# Minibinder design against the Anoxybacillus Asp23 family protein

Target, the Asp23 family protein from Anoxybacillus: MRRYDAACATVATVVMMCLKERLEVVSEESTVDVQFRGLDRCTVTIALVMKSSAPVVSVCKEVQKEIVEEIRILTPFIVEHVHLIVKKLILEKTNA

Starting binder: SIEKTMKEVRKIVELIARNSGIKIKSMSVEGDYIVIIFIDGDETPIMYYDIKNKVFLFPSPNQ

Predicted structure:
């Protein structure tokens, strides 16, 4: 496996772990793109599918922060940017 | 038309604001995007709507 292929897979795995921990995110319908600059710096772009009942603004802010922190802790890589695209909001009834 | 698009987007943004517990400060067309500014206490979070691709965007917080 080439060095950068393994690096992309490592980053993407951590990103998907972060997404799977969020109940507001439909991680199985969300996708992750990782682009490296040099050996150790990357930009992450995520196309999220989220529940419409979620507090989208705060969740997106928290996801961006968590991804940067988890990659810093778990890998030798540095995330320069985390871009979120809300690809789809799944409609839910909010009345109980 | 841009007026129709703004009306449709505003409906979704109002739902987003309500469910996030925040208020809409402004929505304005800036080129290919609608720029949405919220009020969240002392903060003013910004969201974009990509008119062509019909998706909401949250750019990186680190810059």
């Amino acid at each position: 496996m080439r060095r950068y292929d393994a690096a992309c897979a490592t980053v993407a795995t951590v990103v998907m772990m972060c997404l799977k921990e969020r109940l507001e995110v439909v991680s199985e319908e969300s996708t992750v793109d990782v682009q490296f600059r040099g050996l150790d710096r990357c930009t992450v772009t995520i196309a999220l599918v989220m529940k419409s009942s979620a507090p989208v603004v705060s969740v997106c802010k928290e996801v961006q922060k968590e991804i940067v922190e988890e990659i810093r802790i778990l890998t030798p890589f540095i995330v320069e940017h985390v871009h979120l695209i809300v690809k789809k909001l799944i409609l839910e009834k909010t009345n109980a | 038309s841009i007026e129709k698009t703004m009306k449709e987007v505003r409906k979704i943004v109002e739902l987003i604001a309500r469910n996030s517990g925040i208020k809409i400060k402004s929505m304005s067309v800036e080129g290919d995007y609608i720029v949405i500014i919220f009020i969240d206490g002392d903060e003013t979070p910004i969201m974009y709507y990509d008119i062509k691709n019909k998706v909401f965007l949250f750019p990186s917080p680190n810059q």

All structures and outcomes described here came from computed predictions of the interface, and none from measurement.

## The binder's C-terminal loop

The first step was P59H, and predicted binding moved downward relative to the starting design. Binder Pro59 followed strand 4, and its backbone made a hydrogen bond to target Gln64. The histidine variant could not be placed reliably on the target, so its contacts were unknown. The starting design remained the parent, the best design so far and the base for the next change.

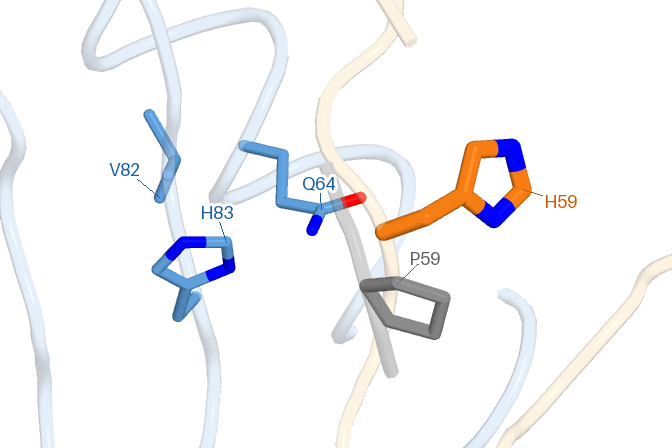
P59H beside target Gln64, Val82 and His83, with the old side chain in gray, the new one in orange and target residues in blue. Only one of the repeated predictions is pictured each time, with dashes for its possible hydrogen bonds; the discussion ignores those that don't recur across predictions.

From what the model said, S60N/Q63V likely diminished binding. Binder Ser60 had rested against target His81 and Val82 and formed hydrogen bonds with Val82 and His83, whereas binder Gln63 only grazed target Glu80. Disturbing the small, well-connected serine was a plausible cause, but the variant gave no dependable structure and neither change was tried alone.

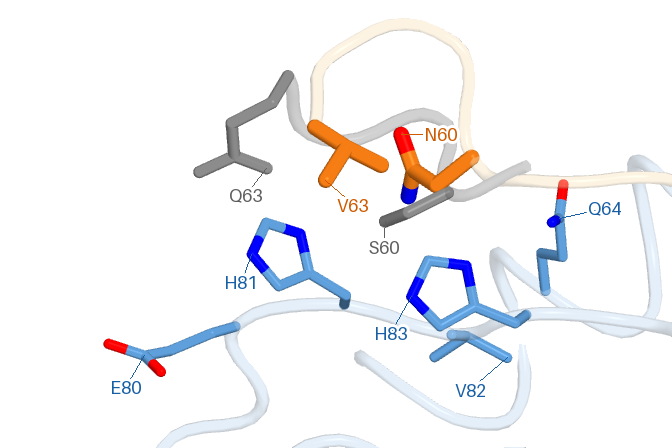
S60N/Q63V with target Gln64, Glu80, His81, Val82 and His83.

With P59Q in place, the target was predicted to be engaged worse than by the parent. The binding geometry was again uncertain, leaving the fate of the bond to target Gln64 unknown. Two different polar replacements had now fallen short, which suggested that proline's ring helped hold the binder backbone in a useful shape.

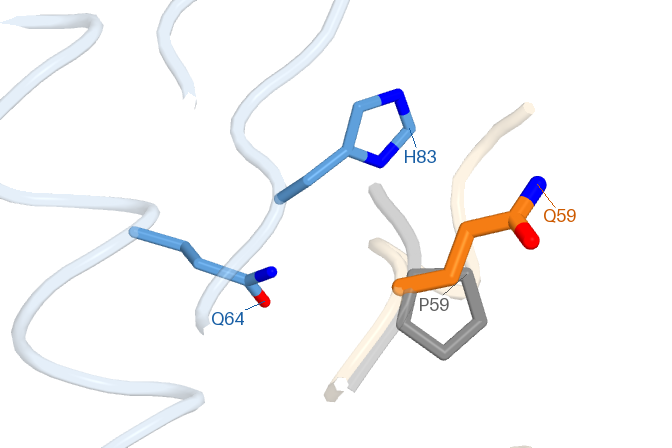
P59Q near target Gln64 and His83.

## The hydrophobic patch and the binder's strands

After I16L/F38V, modelled binding moved downward from the parent. Binder Ile16, in helix 1, had touched target Val56 and Leu89, while binder Phe38, in strand 2, lay against target Val57. No trustworthy arrangement emerged for the variant. Both replacements were still hydrophobic, so altered shape or lost bulk may have mattered, though the two effects could not be separated.

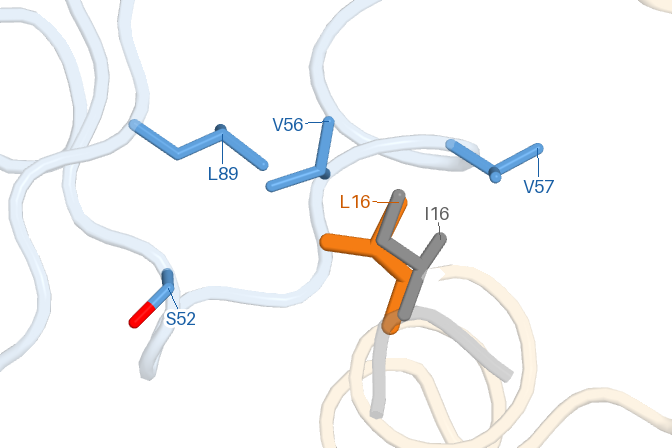
I16L with target Ser52, Val56, Val57 and Leu89.

According to the model, F58Y likely enhanced binding by a large margin, and this design became the parent. Binder Phe58, in strand 4, had contacted target Val56, Val57, Cys60, Leu84 and Val86. Tyrosine kept Cys60 and Leu84 but exchanged the valines for target Lys61 and Gln64, while its backbone hydrogen bonds to Gln64 and Leu84 persisted. A ring with a polar tip may have suited this boundary between hydrophobic and polar surface, although no hydrogen bond from the hydroxyl itself was seen.

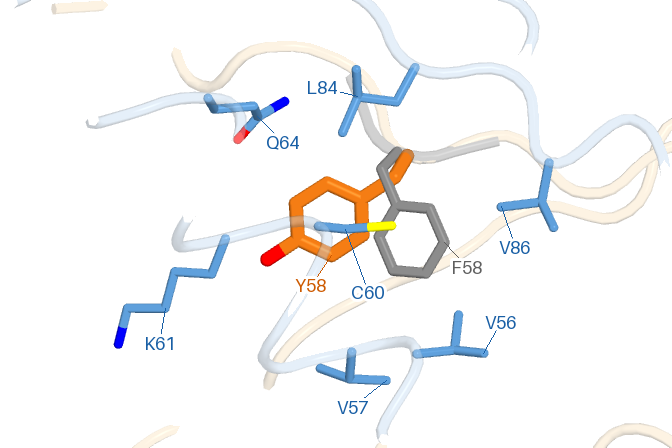
F58Y among target Val56, Val57, Cys60, Lys61, Gln64, Leu84 and Val86.

With V55N, the modelled binder engaged the target far worse than the Tyr58 parent did. Binder Val55, also in strand 4, had leaned on target Ile85, and the asparagine variant had no reliable placement. Valine's branched side chain favors strands and complements isoleucine. Neutral, polar asparagine probably gave up those advantages without supplying anything in return.

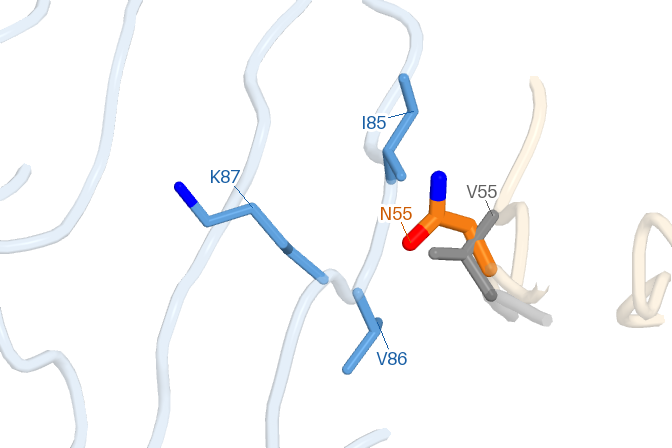
V55N beside target Ile85, Val86 and Lys87.

Per the model, F38W/Y58F moved binding sharply downward. In the parent, binder Phe38 met target Val57, and binder Tyr58 lay against target Cys60, Lys61, Gln64 and Leu84. The new contacts could not be established. This step undid the favorable tyrosine change, which likely accounted for some of the loss, and left open whether the bulkier tryptophan was tolerated.

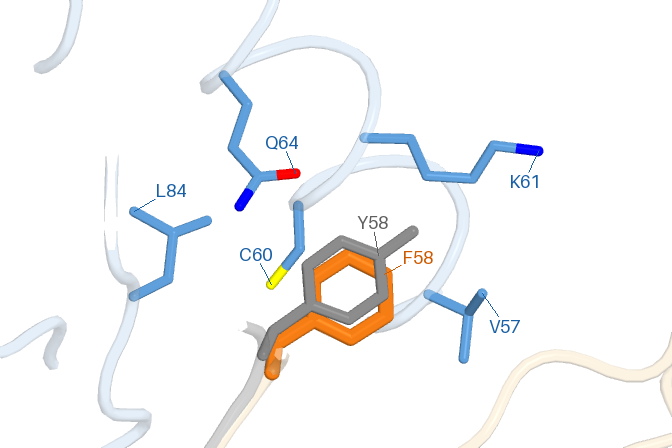
Y58F with target Val57, Cys60, Lys61, Gln64 and Leu84.

The prediction for S28E/I46T was that it likely enhanced binding, and both changes were carried forward alongside Tyr58. Binder positions 28, in strand 1, and 46, in strand 3, made no persistent contact with the target before or after. The contacts therefore did not explain the gain. An indirect effect on the binder's fold was possible, but neither change could be credited individually.

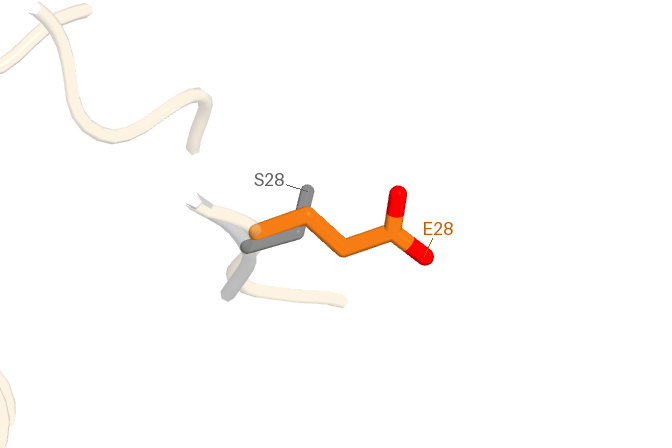
S28E on the binder, with no target residue close enough to be drawn.

With V55L in place, predicted engagement was worse than for the new parent. Binder Val55 by now touched both Ile85 and Lys87 of the target, and leucine retained only Ile85. Hydrophobic character alone thus seemed insufficient. Leucine is longer and branches farther from the backbone, which may have fitted this stretch of the target strand less well.

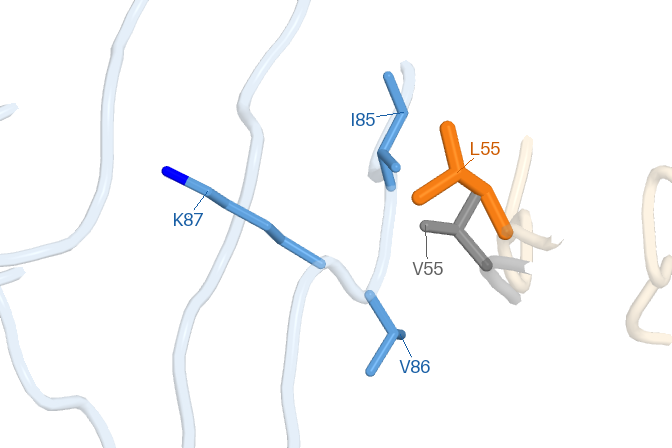
V55L beside target Ile85, Val86 and Lys87.

## The binder's helix 1 and strand 4

S20D moved computed binding strongly upward, and the variant became the parent. Binder Ser20, in helix 1, had touched target Pro55 and formed hydrogen bonds to the backbone of target Val56 and Val57. Aspartate preserved these, added packing against Val57, and bonded to both the backbone and side chain of target Ser58. These residues lay at the start of a target helix, where backbone NH groups typically lack partners. A short, negatively charged side chain probably capped that site more completely than serine could.

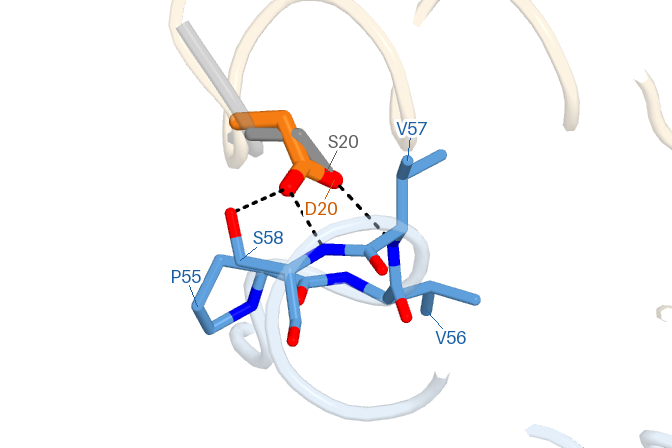
S20D with target Pro55, Val56, Val57 and Ser58.

From what the model said, F56L/P59V likely diminished binding greatly. Leucine at binder position 56 kept phenylalanine's packing and backbone pairing with target Val86, but valine at position 59 lost proline's hydrogen bond to target Gln64. Elsewhere, binder Tyr58 lost its backbone bond to Gln64, binder Ser60 no longer rested on target His81, and binder Met47 parted from target Val56. The pattern fitted a role for proline in positioning its neighbors, though a cost from F56L could not be excluded.

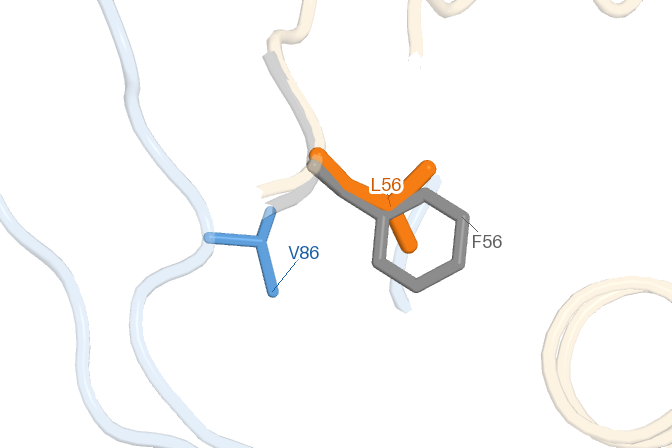
F56L next to target Val86.

Carrying L57I/P59F, the binder was predicted to engage the target far worse than the parent. Binder Leu57 had sat against target Ile85, whereas isoleucine only brushed target Leu84 and Ile85. Phenylalanine at binder position 59 reached target His83 but lacked the backbone bond to target Gln64. The added aromatic contact apparently did not offset the losses, and either change could have contributed.

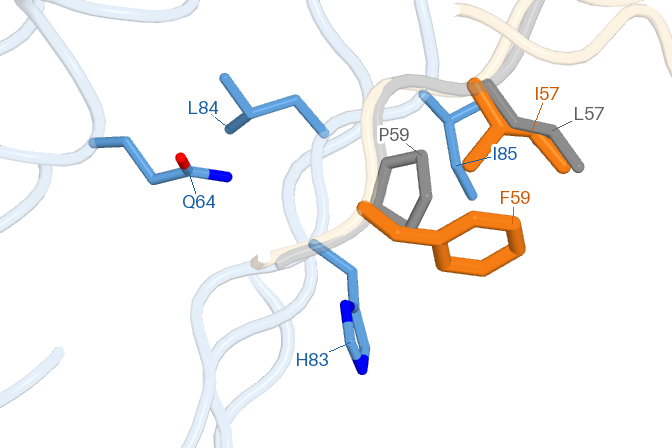
L57I/P59F with target Gln64, His83, Leu84 and Ile85.

After I12D/D20E, predicted binding fell far below the parent's. Binder Ile12 had made only glancing contact with target Leu89, and aspartate there made no lasting contact. Binder Glu20 still bonded to the backbone of target Val56, Val57 and Ser58 but missed the Ser58 side chain. Along helix 1, binder Ile16 lost target Val56, and binder Asn19 lost target Ser52 and Ser53. The longer glutamate, the new charge at position 12, or both may have shifted the helix.

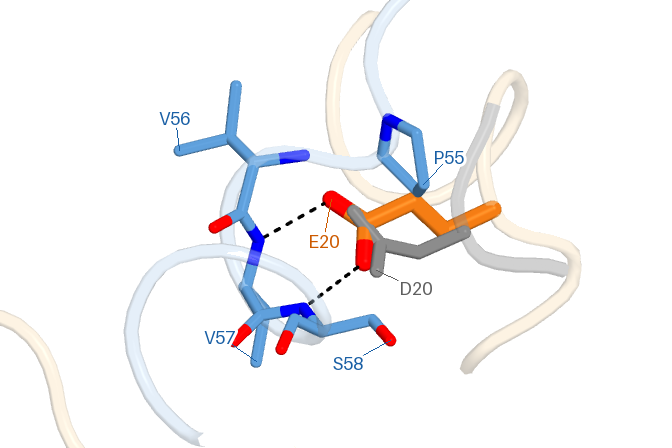
D20E with target Pro55, Val56, Val57 and Ser58.

The model indicated that L57V likely diminished binding. Like isoleucine earlier, valine at binder position 57 only skimmed target Leu84 and Ile85, in place of leucine's fuller contact with Ile85. Because this change came alone, it gave clearer evidence that leucine's reach and shape suited the site better than a side chain branched next to the backbone.

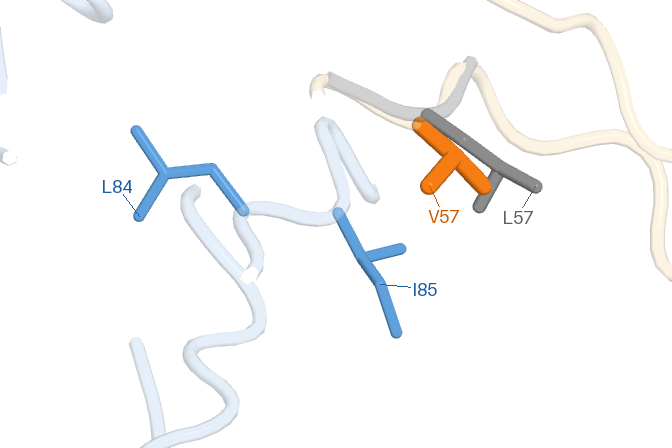
L57V near target Leu84 and Ile85.

## Around target Val57 and Lys87

With F38R in place, modelled engagement was far worse than with the parent. Binder Phe38 had covered target Val57, while arginine found no stable partner on the target. Binder Pro45 and Met47 also lost their respective contacts with target Val57 and Val56. New contacts, from binder Ile16 to target Leu89 and binder Tyr58 to target Val57, did not compensate. A long, charged side chain probably disrupted the hydrophobic cluster and altered how the binder sat.

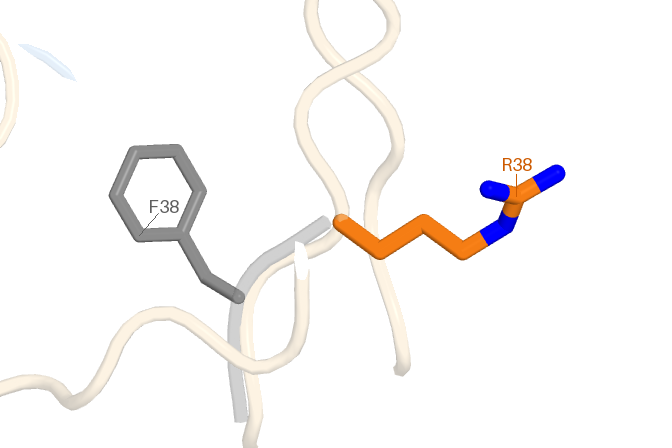
F38R with the old binder laid onto the new pose and no target residue close enough to be drawn.

By the model's account, V55D likely had little or no effect on binding, and the parent was kept. Like valine, binder Asp55 touched target Ile85 and Lys87, and it added a salt bridge to the lysine. Meanwhile, binder Phe56 lost its packing against target Val86. The charge pair may have balanced the cost of replacing valine, a compensation unavailable to asparagine or leucine.

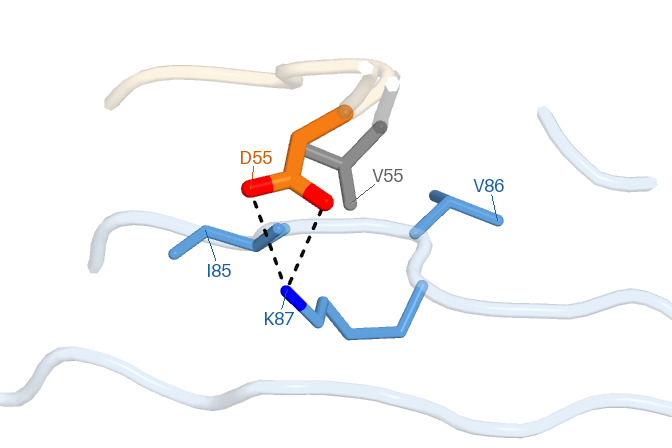
V55D beside target Ile85, Val86 and Lys87.

## The whole interface

The best design carried S20D/S28E/I46T/F58Y. It was predicted to bind far better than the starting design, and its interface was modelled with confidence.

Final binder: SIEKTMKEVRKIVELIARNDGIKIKSMEVEGDYIVIIFIDGDETPTMYYDIKNKVFLYPSPNQ

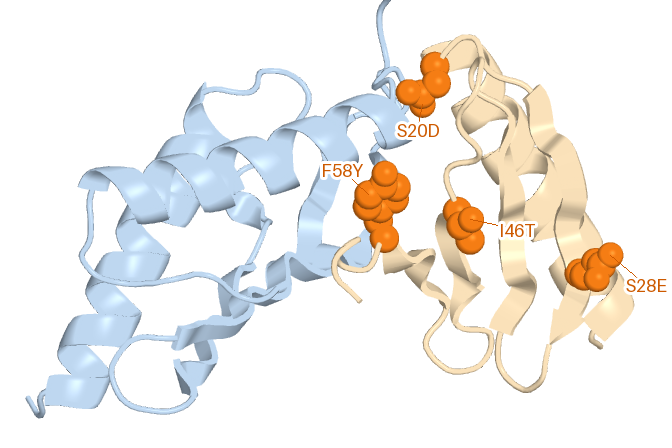
The whole final complex, with the target in pale blue, the binder in pale orange and side chains that differ from the start as orange spheres.

## What the target wanted from a binder

The predictions favored two features most clearly: aspartate at binder position 20, bonding to the start of the target helix at Val56 to Ser58, and tyrosine at binder position 58, spanning target Cys60, Lys61, Gln64 and Leu84. Binder Glu28 and Thr46 were favored as a pair, for reasons the contacts did not reveal.

The preferred design covered target Val56 and Val57 with nonpolar binder residues Ile16, Ile22, Phe38, Pro45 and Met47. Binder Phe56 and Tyr58 paired through their backbones with target Val86 and Leu84, and leucine was preferred at binder position 57, against target Ile85. Binder position 55 did best with valine, or with aspartate pairing to target Lys87. Binder Pro59 and Ser60 carried the hydrogen bonding into the loop. Binder Asn19, bonded to target Ser52, and binder Glu43, salt-bridged to target Lys61, were never varied.

The predictions argued against replacing binder Pro59, and against arginine at position 38, valine at 57, and asparagine or leucine at 55. Glutamate at 20, isoleucine at 57 and asparagine at 60 appeared only in unfavorable pairs of changes, so the case against each was less certain.